Researcher: The target is a STAS/SEC14 domain-containing protein from Polyangium. The site is largely helical, with hydrophobic side chains beside polar ones and an arginine. How does a minibinder cover the greasy surface while accommodating those polar groups?

The target sequence is METSSDGFSHVGSHLIRFEPPDIVFCRPIGRISAADVRGVLDFNATIAKQIGRGTFYLGDSSQITGYSIASSLQLFQSSPMEYLRGTAIFGANFHQRTQNSAVLRAIRLLGQPMSRLPIETFPDEASARAWIDELRRKG

The starting binder is SDDDEDDEDDEKYNEKLIKKALKIFKKMLKAPKEEREKLYDEILRTLKKMKGPDKLSPPSQKLVAMIVVRSDKEANN

This is the structural model for those sequences.
């Protein structure tokens, strides 16, 4: 996969990169399909294997125009999320935050193994990164 | 006792709860906006009664998630 001049790889139209030592940064652009989610998960798993430990996913939601419940549930039906230590999402607009909260409620209600994965949303990148720093210290 | 029979009983129990939640959601679609928050809370209370929801079949997990997300949207419209 060819890396663009800005240091990003691509999953479909979406931008993704490894930020050493343990962050996978993703900026989805446009609509997110179930295939796109699988590609992001595969990238994340590849990085976790390379570094020999779990990663933090840092997601910029600011350019997302849509996603399906099927895309959201891909997280349930993919392999166990043992390669993820936490997920921080920032930049979501009001409607996205409302839908993200409902999806998270569904995940937790279903009691899936990944329901124990720390997942949080934030208004900006700085607060998301500070939260990841806190999780890193704990673990 | 037989663990397979206990799992089958939980599956039937959970199926009834999911069907009840779906009925409440369909009622919500016809309800005035001011009633939708109460119906959403009832959906959540109903689904929280499930036994071992982590053991639901993939289709049932998808249906539960769809009910929660769609009903949240209707309650917060």

Modeller: Mainly through its third helix, with help from its second helix and the loop between them. All structures and outcomes here are computed, not measured.

Researcher: The first round swaps binder Val69 to Thr and Asp72 to Ser. What happens?

Modeller: Predicted binding is much weaker, so the start remains the working design. Val69 sits against target Ile69, Ala102 and Val103, while Asp72 forms a salt bridge with target Arg105. The variant has no reliable pose. A hydroxyl may suit Val69's greasy surroundings poorly, but neither swap is isolated.

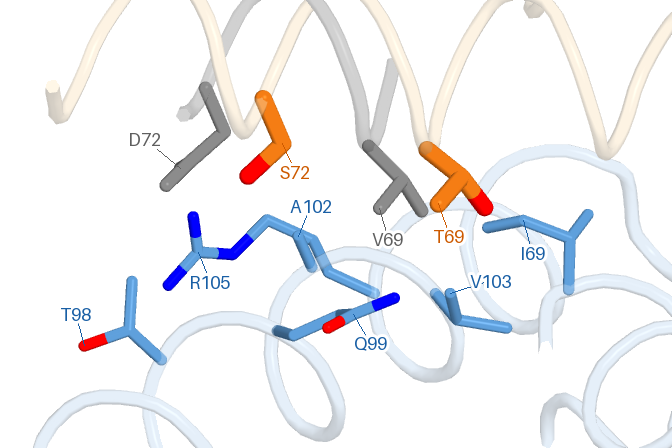
Binder Val69 to Thr and Asp72 to Ser near target Ile69, Ala102, Val103 and Arg105, with old side chains gray, new ones orange and target residues blue. Only one of the repeated predictions is pictured each time, with dashes for its possible hydrogen bonds; the text goes by what most predictions agree on, which may be fewer bonds.

Researcher: What about Asp54 to Thr with Asp72 to Leu?

Modeller: That comes out far behind in the prediction, again without a dependable pose. Loop residue Asp54 originally makes a backbone hydrogen bond with target Leu110, and leucine cannot reproduce Asp72's salt bridge. Either swap could be responsible.

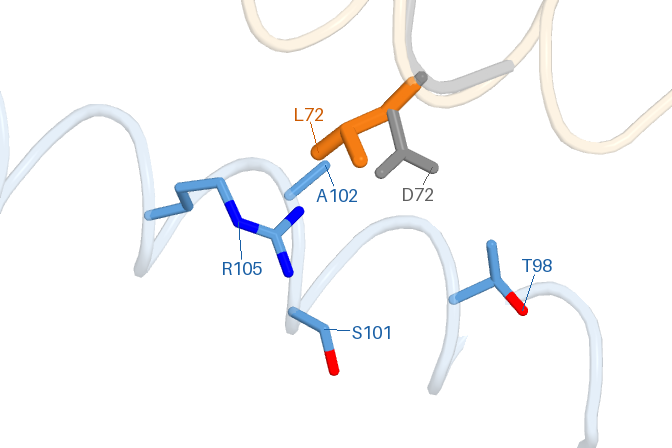
Asp72 to Leu, overlaid on the earlier pose, near target Ala102 and Arg105.

Researcher: And Lys62 to Met alone?

Modeller: It is expected to hurt. Both side chains reach from the third helix to target Leu73, so the contacts don't explain the loss.

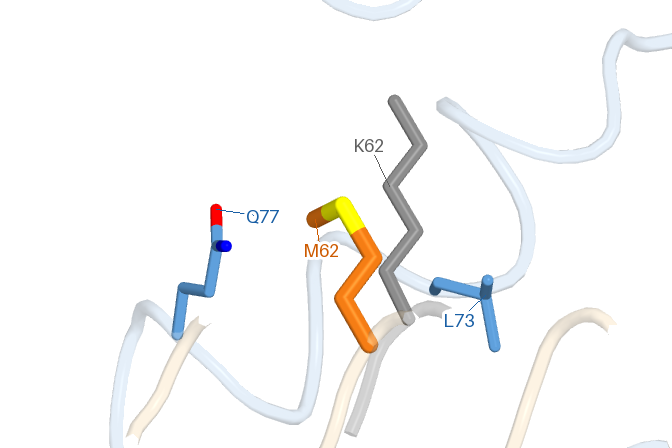
Lys62 to Met beside target Leu73 and Gln77.

Researcher: Suppose the third helix takes Ala65 to Phe, Val68 to Ile and Asp72 to Ser.

Modeller: Predicted binding is greatly improved, and this becomes the working design. Ala65 meets only target Leu73, whereas the ring also reaches Ser72, Phe76 and Val103. Ile68 adds target Ala102 to the existing Ala106 contact, and binder Asn76 gains target Thr98. Fuller hydrophobic coverage plausibly outweighs losing the salt bridge, Asp54's backbone bond and binder Leu47's packing against target Leu109. The swaps share the credit.

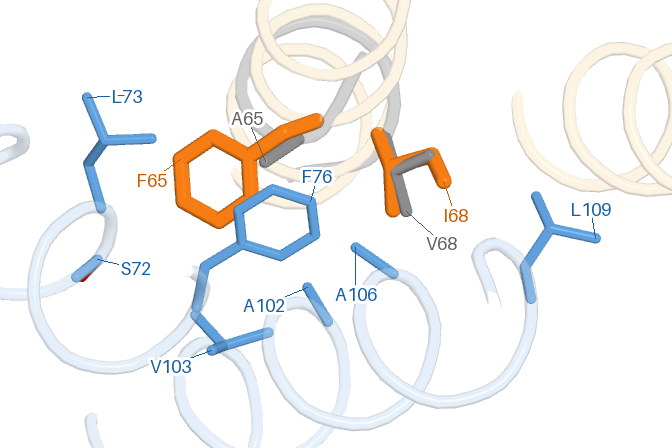
Ala65 to Phe and Val68 to Ile against target Leu73, Phe76, Ala102 and Ala106.

Researcher: How do Leu47 to Asp and Ile68 to Val fare?

Modeller: They come out far behind in the prediction, with no trustworthy pose. Leu47, in the second helix, only grazes target Leu109, but a charge there may be unwelcome. Valine also offers less bulk for covering target Ala102 and Ala106.

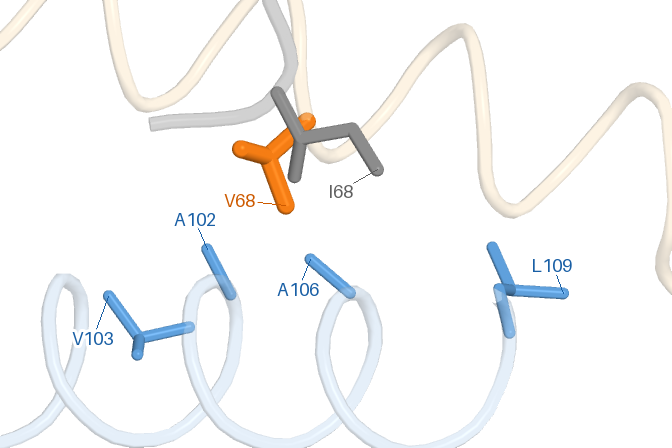
Ile68 to Val near target Ala102 and Ala106.

Researcher: Next are Tyr40 to Met, Asp54 to Ser and Phe65 to Leu.

Modeller: Predicted binding is sharply reduced. The second helix loses Tyr40's hydrogen bond to target Arg105, and Leu65 keeps target Leu73 and Phe76 but misses Ser72 and Val103. Ser54 restores the backbone bond to target Leu110, apparently without compensating.

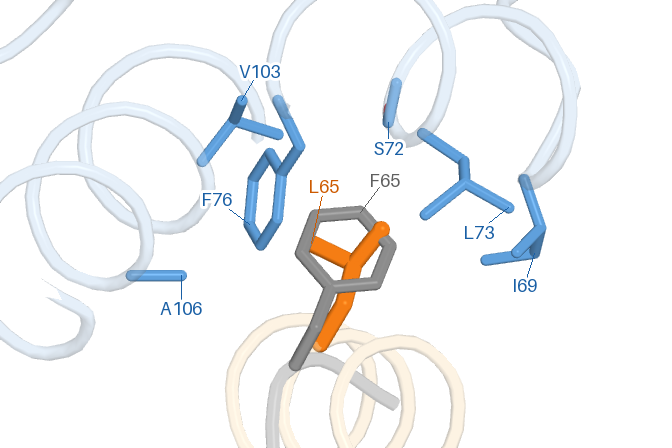
Phe65 to Leu among target Ser72, Leu73, Phe76 and Val103.

Researcher: What do Pro59 to Gly and Phe65 to Ala do?

Modeller: The pair is expected to hurt badly. Ala65 retains only target Phe76, which suggests too little side chain for this patch. Neither residue at 59 holds a target contact, though glycine might loosen the third helix.

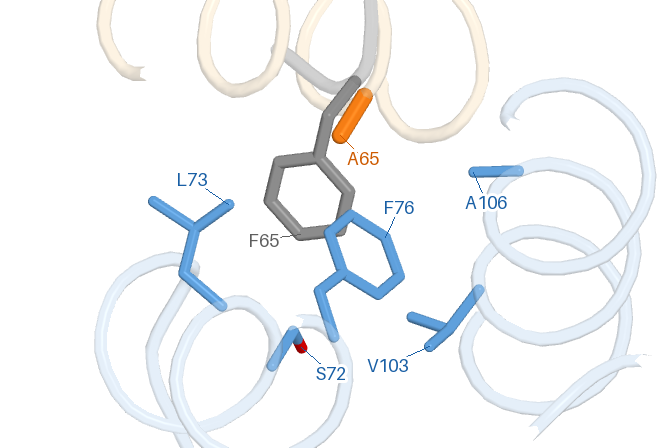
Phe65 to Ala facing target Leu73, Phe76 and Val103.

Researcher: And Ser60 to Asp with Lys62 to Thr?

Modeller: Predicted binding is weaker. Position 60 makes no lasting contact either way. Lys62 lies against target Leu73, while the shorter threonine only brushes Leu73 and Gln77. Lost reach could contribute, though it cannot explain the methionine result.

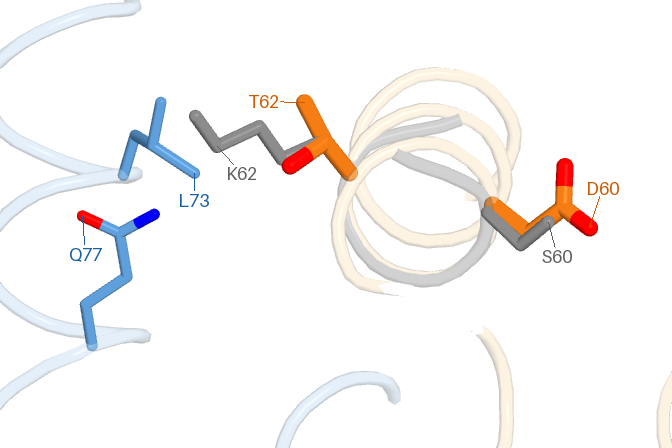
Lys62 to Thr and Ser60 to Asp, with target Leu73 and Gln77.

Researcher: How about Asp54 to Ser with Asn76 to His?

Modeller: This comes out ahead in the prediction, and both swaps enter the working design. Position 54 still skims target Leu110 and Gly111, and position 76, ending the third helix, still meets target Thr98. These unchanged contacts leave the gain unexplained.

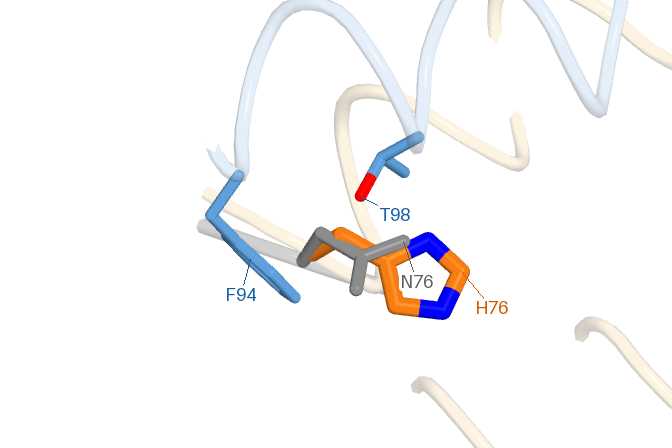
Asn76 to His near target Phe94 and Thr98.

Researcher: Take Met28 to Leu, Lys38 to Ala and Asn77 to Gln.

Modeller: Predicted binding is essentially unchanged, so the working design stays. Positions 28 and 38, in the first and second helices, engage no target residue consistently. Gln77 loses the terminal asparagine's hydrogen bond to target His95, which therefore seems dispensable.

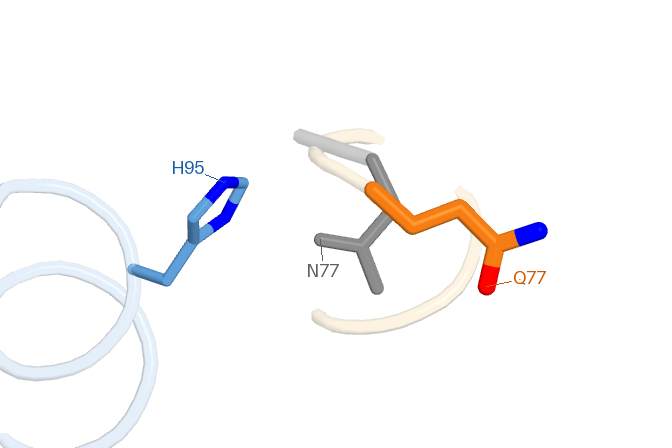
Asn77 to Gln near target His95.

Researcher: What does Met66 to Leu do?

Modeller: It comes out about level in the prediction and isn't kept. Methionine rests against target Ile69 and leucine hardly reaches it, suggesting this third-helix contact tolerates some loosening.

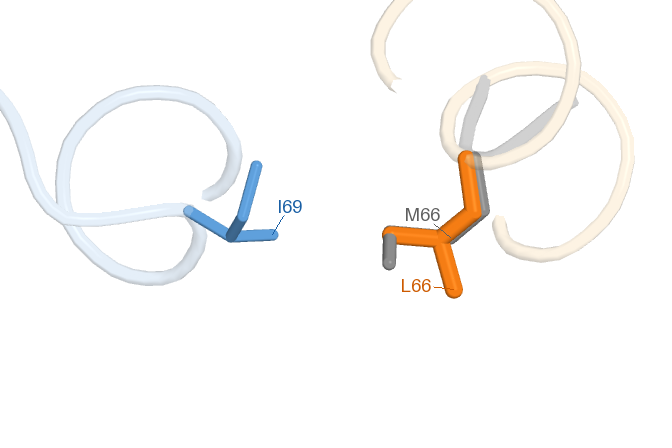
Met66 to Leu beside target Ile69.

Researcher: And Tyr40 to Ile?

Modeller: Predicted binding is far weaker. In this working design Tyr40 only lightly touches target Ala102 and Arg105, and isoleucine loses even that. So little contact hardly explains the drop. The ring or its hydroxyl may support the interface, which would also fit the round containing Met40.

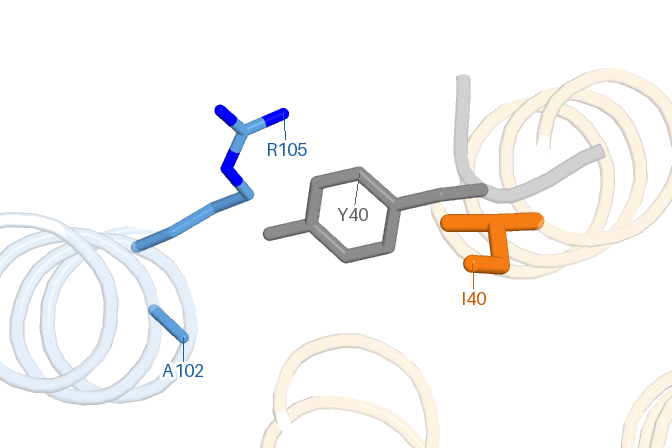
Tyr40 to Ile near target Ala102 and Arg105.

Researcher: What follows from Leu47 to Met with Pro53 to Lys?

Modeller: Predicted binding is reduced. Met47 meets target Leu109 more fully, and Lys53 adds Leu109 to the loop proline's Leu110 contact. However, binder Gln61 trades target Leu110 and a hydrogen bond to Gln112 for Phe76, while binder Ile68 loses target Ala102. The local gains may come at the third helix's expense.

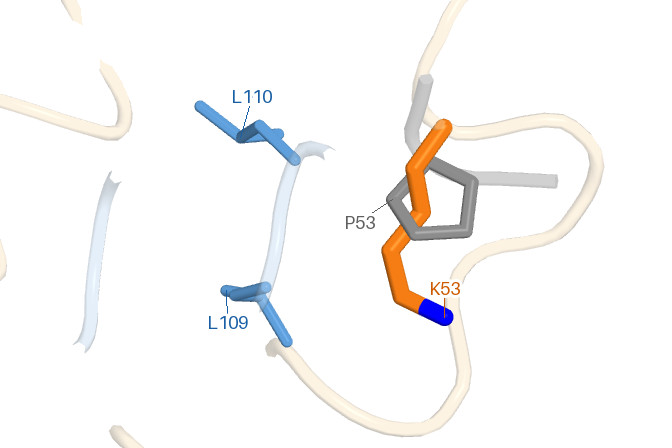
Pro53 to Lys beside target Leu109 and Leu110.

Researcher: What about Gln61 to Lys?

Modeller: It is expected to help, and it joins the working design. Lysine keeps glutamine's contact with target Leu110 and hydrogen bond to Gln112, adding contact with Phe76 and a hydrogen bond to Leu110's backbone. Binder Arg70 also gains target Ile69. Lysine probably suits this boundary because its carbon chain covers hydrophobic surface while its amine reaches polar partners.

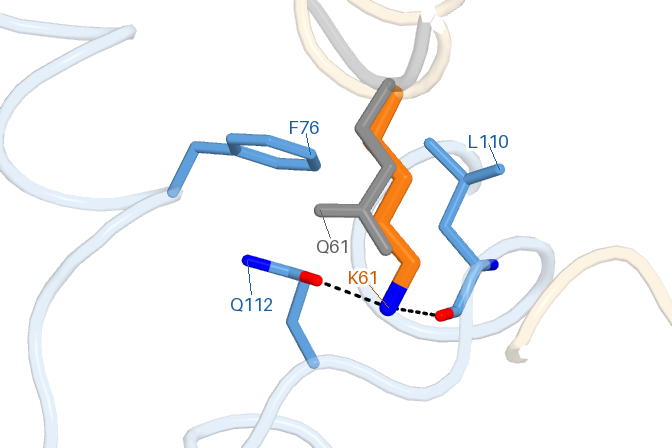
Gln61 to Lys among target Phe76, Leu110 and Gln112.

Researcher: And Phe65 to Leu by itself?

Modeller: The variant comes out behind in the prediction. Leucine keeps target Leu73 and Phe76 but loses Ser72, and binder Arg70 slips off target Ile69. This isolates a benefit of phenylalanine, probably its broader surface, consistent with the earlier leucine and alanine variants.

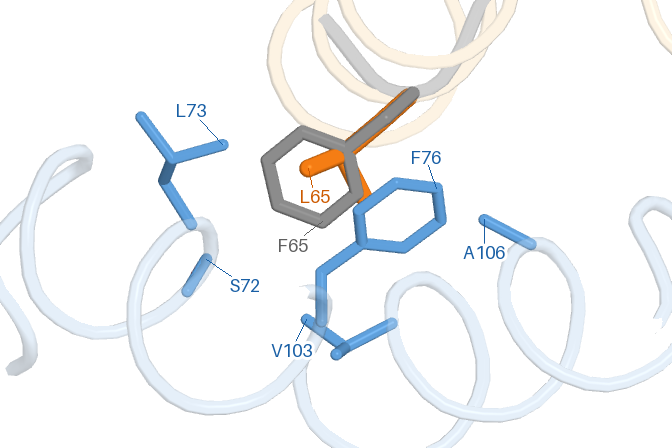
Phe65 to Leu against target Ser72, Leu73 and Phe76.

Researcher: How does Ser54 to Lys compare?

Modeller: Predicted binding is about the same, so serine stays. Lysine lies more firmly against target Leu110 and Gly111, which serine only skims, yet the closer contact brings no evident benefit.

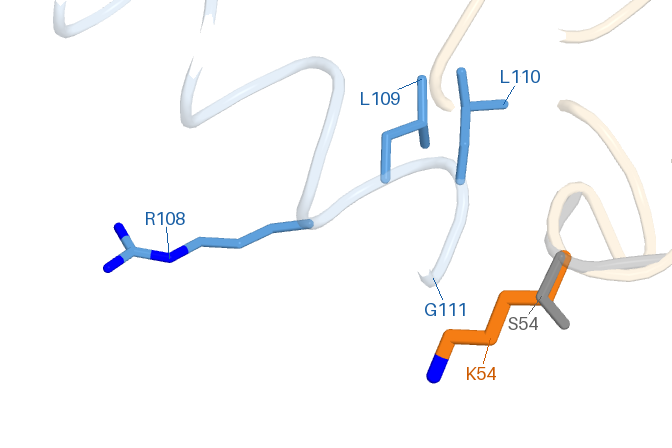
Ser54 to Lys near target Leu109, Leu110 and Gly111.

Researcher: Which design is best overall?

Modeller: The one carrying Asp54 to Ser, Gln61 to Lys, Ala65 to Phe, Val68 to Ile, Asp72 to Ser and Asn76 to His. Its predicted binding is much stronger than the start's, with a confidently modelled interface.

Its sequence is SDDDEDDEDDEKYNEKLIKKALKIFKKMLKAPKEEREKLYDEILRTLKKMKGPSKLSPPSKKLVFMIIVRSSKEAHN

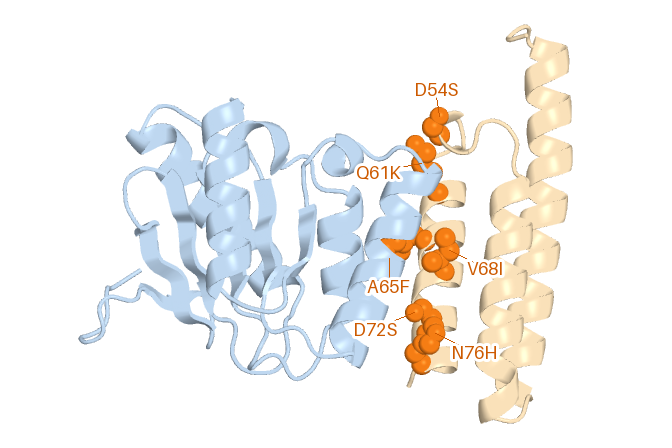
The final complex, with the target pale blue, the binder pale orange and side chains differing from the start as orange spheres.

Researcher: So what does this target want from a binder?

Modeller: The predictions favor a helix with a hydrophobic face: a broad ring at binder position 65 against target Leu73 and Phe76, with Val64, Ile68 and Val69 covering target Leu110, Ala102, Ala106 and Val103. Those aliphatic choices are less certain, since none is tested alone. Around that face, they favor Lys61 reaching target Leu110 and Gln112, Lys62 along target Leu73, and Tyr40 hydrogen bonding to target Arg105. A salt bridge from position 72 appears optional, and positions 54 and 66 allow some variation.

They disfavor shrinking Phe65, making Tyr40 aliphatic or replacing Lys62 with methionine or threonine. More tentatively, they argue against polar groups at 47 and 69, and against loop changes that disturb the third helix's contacts.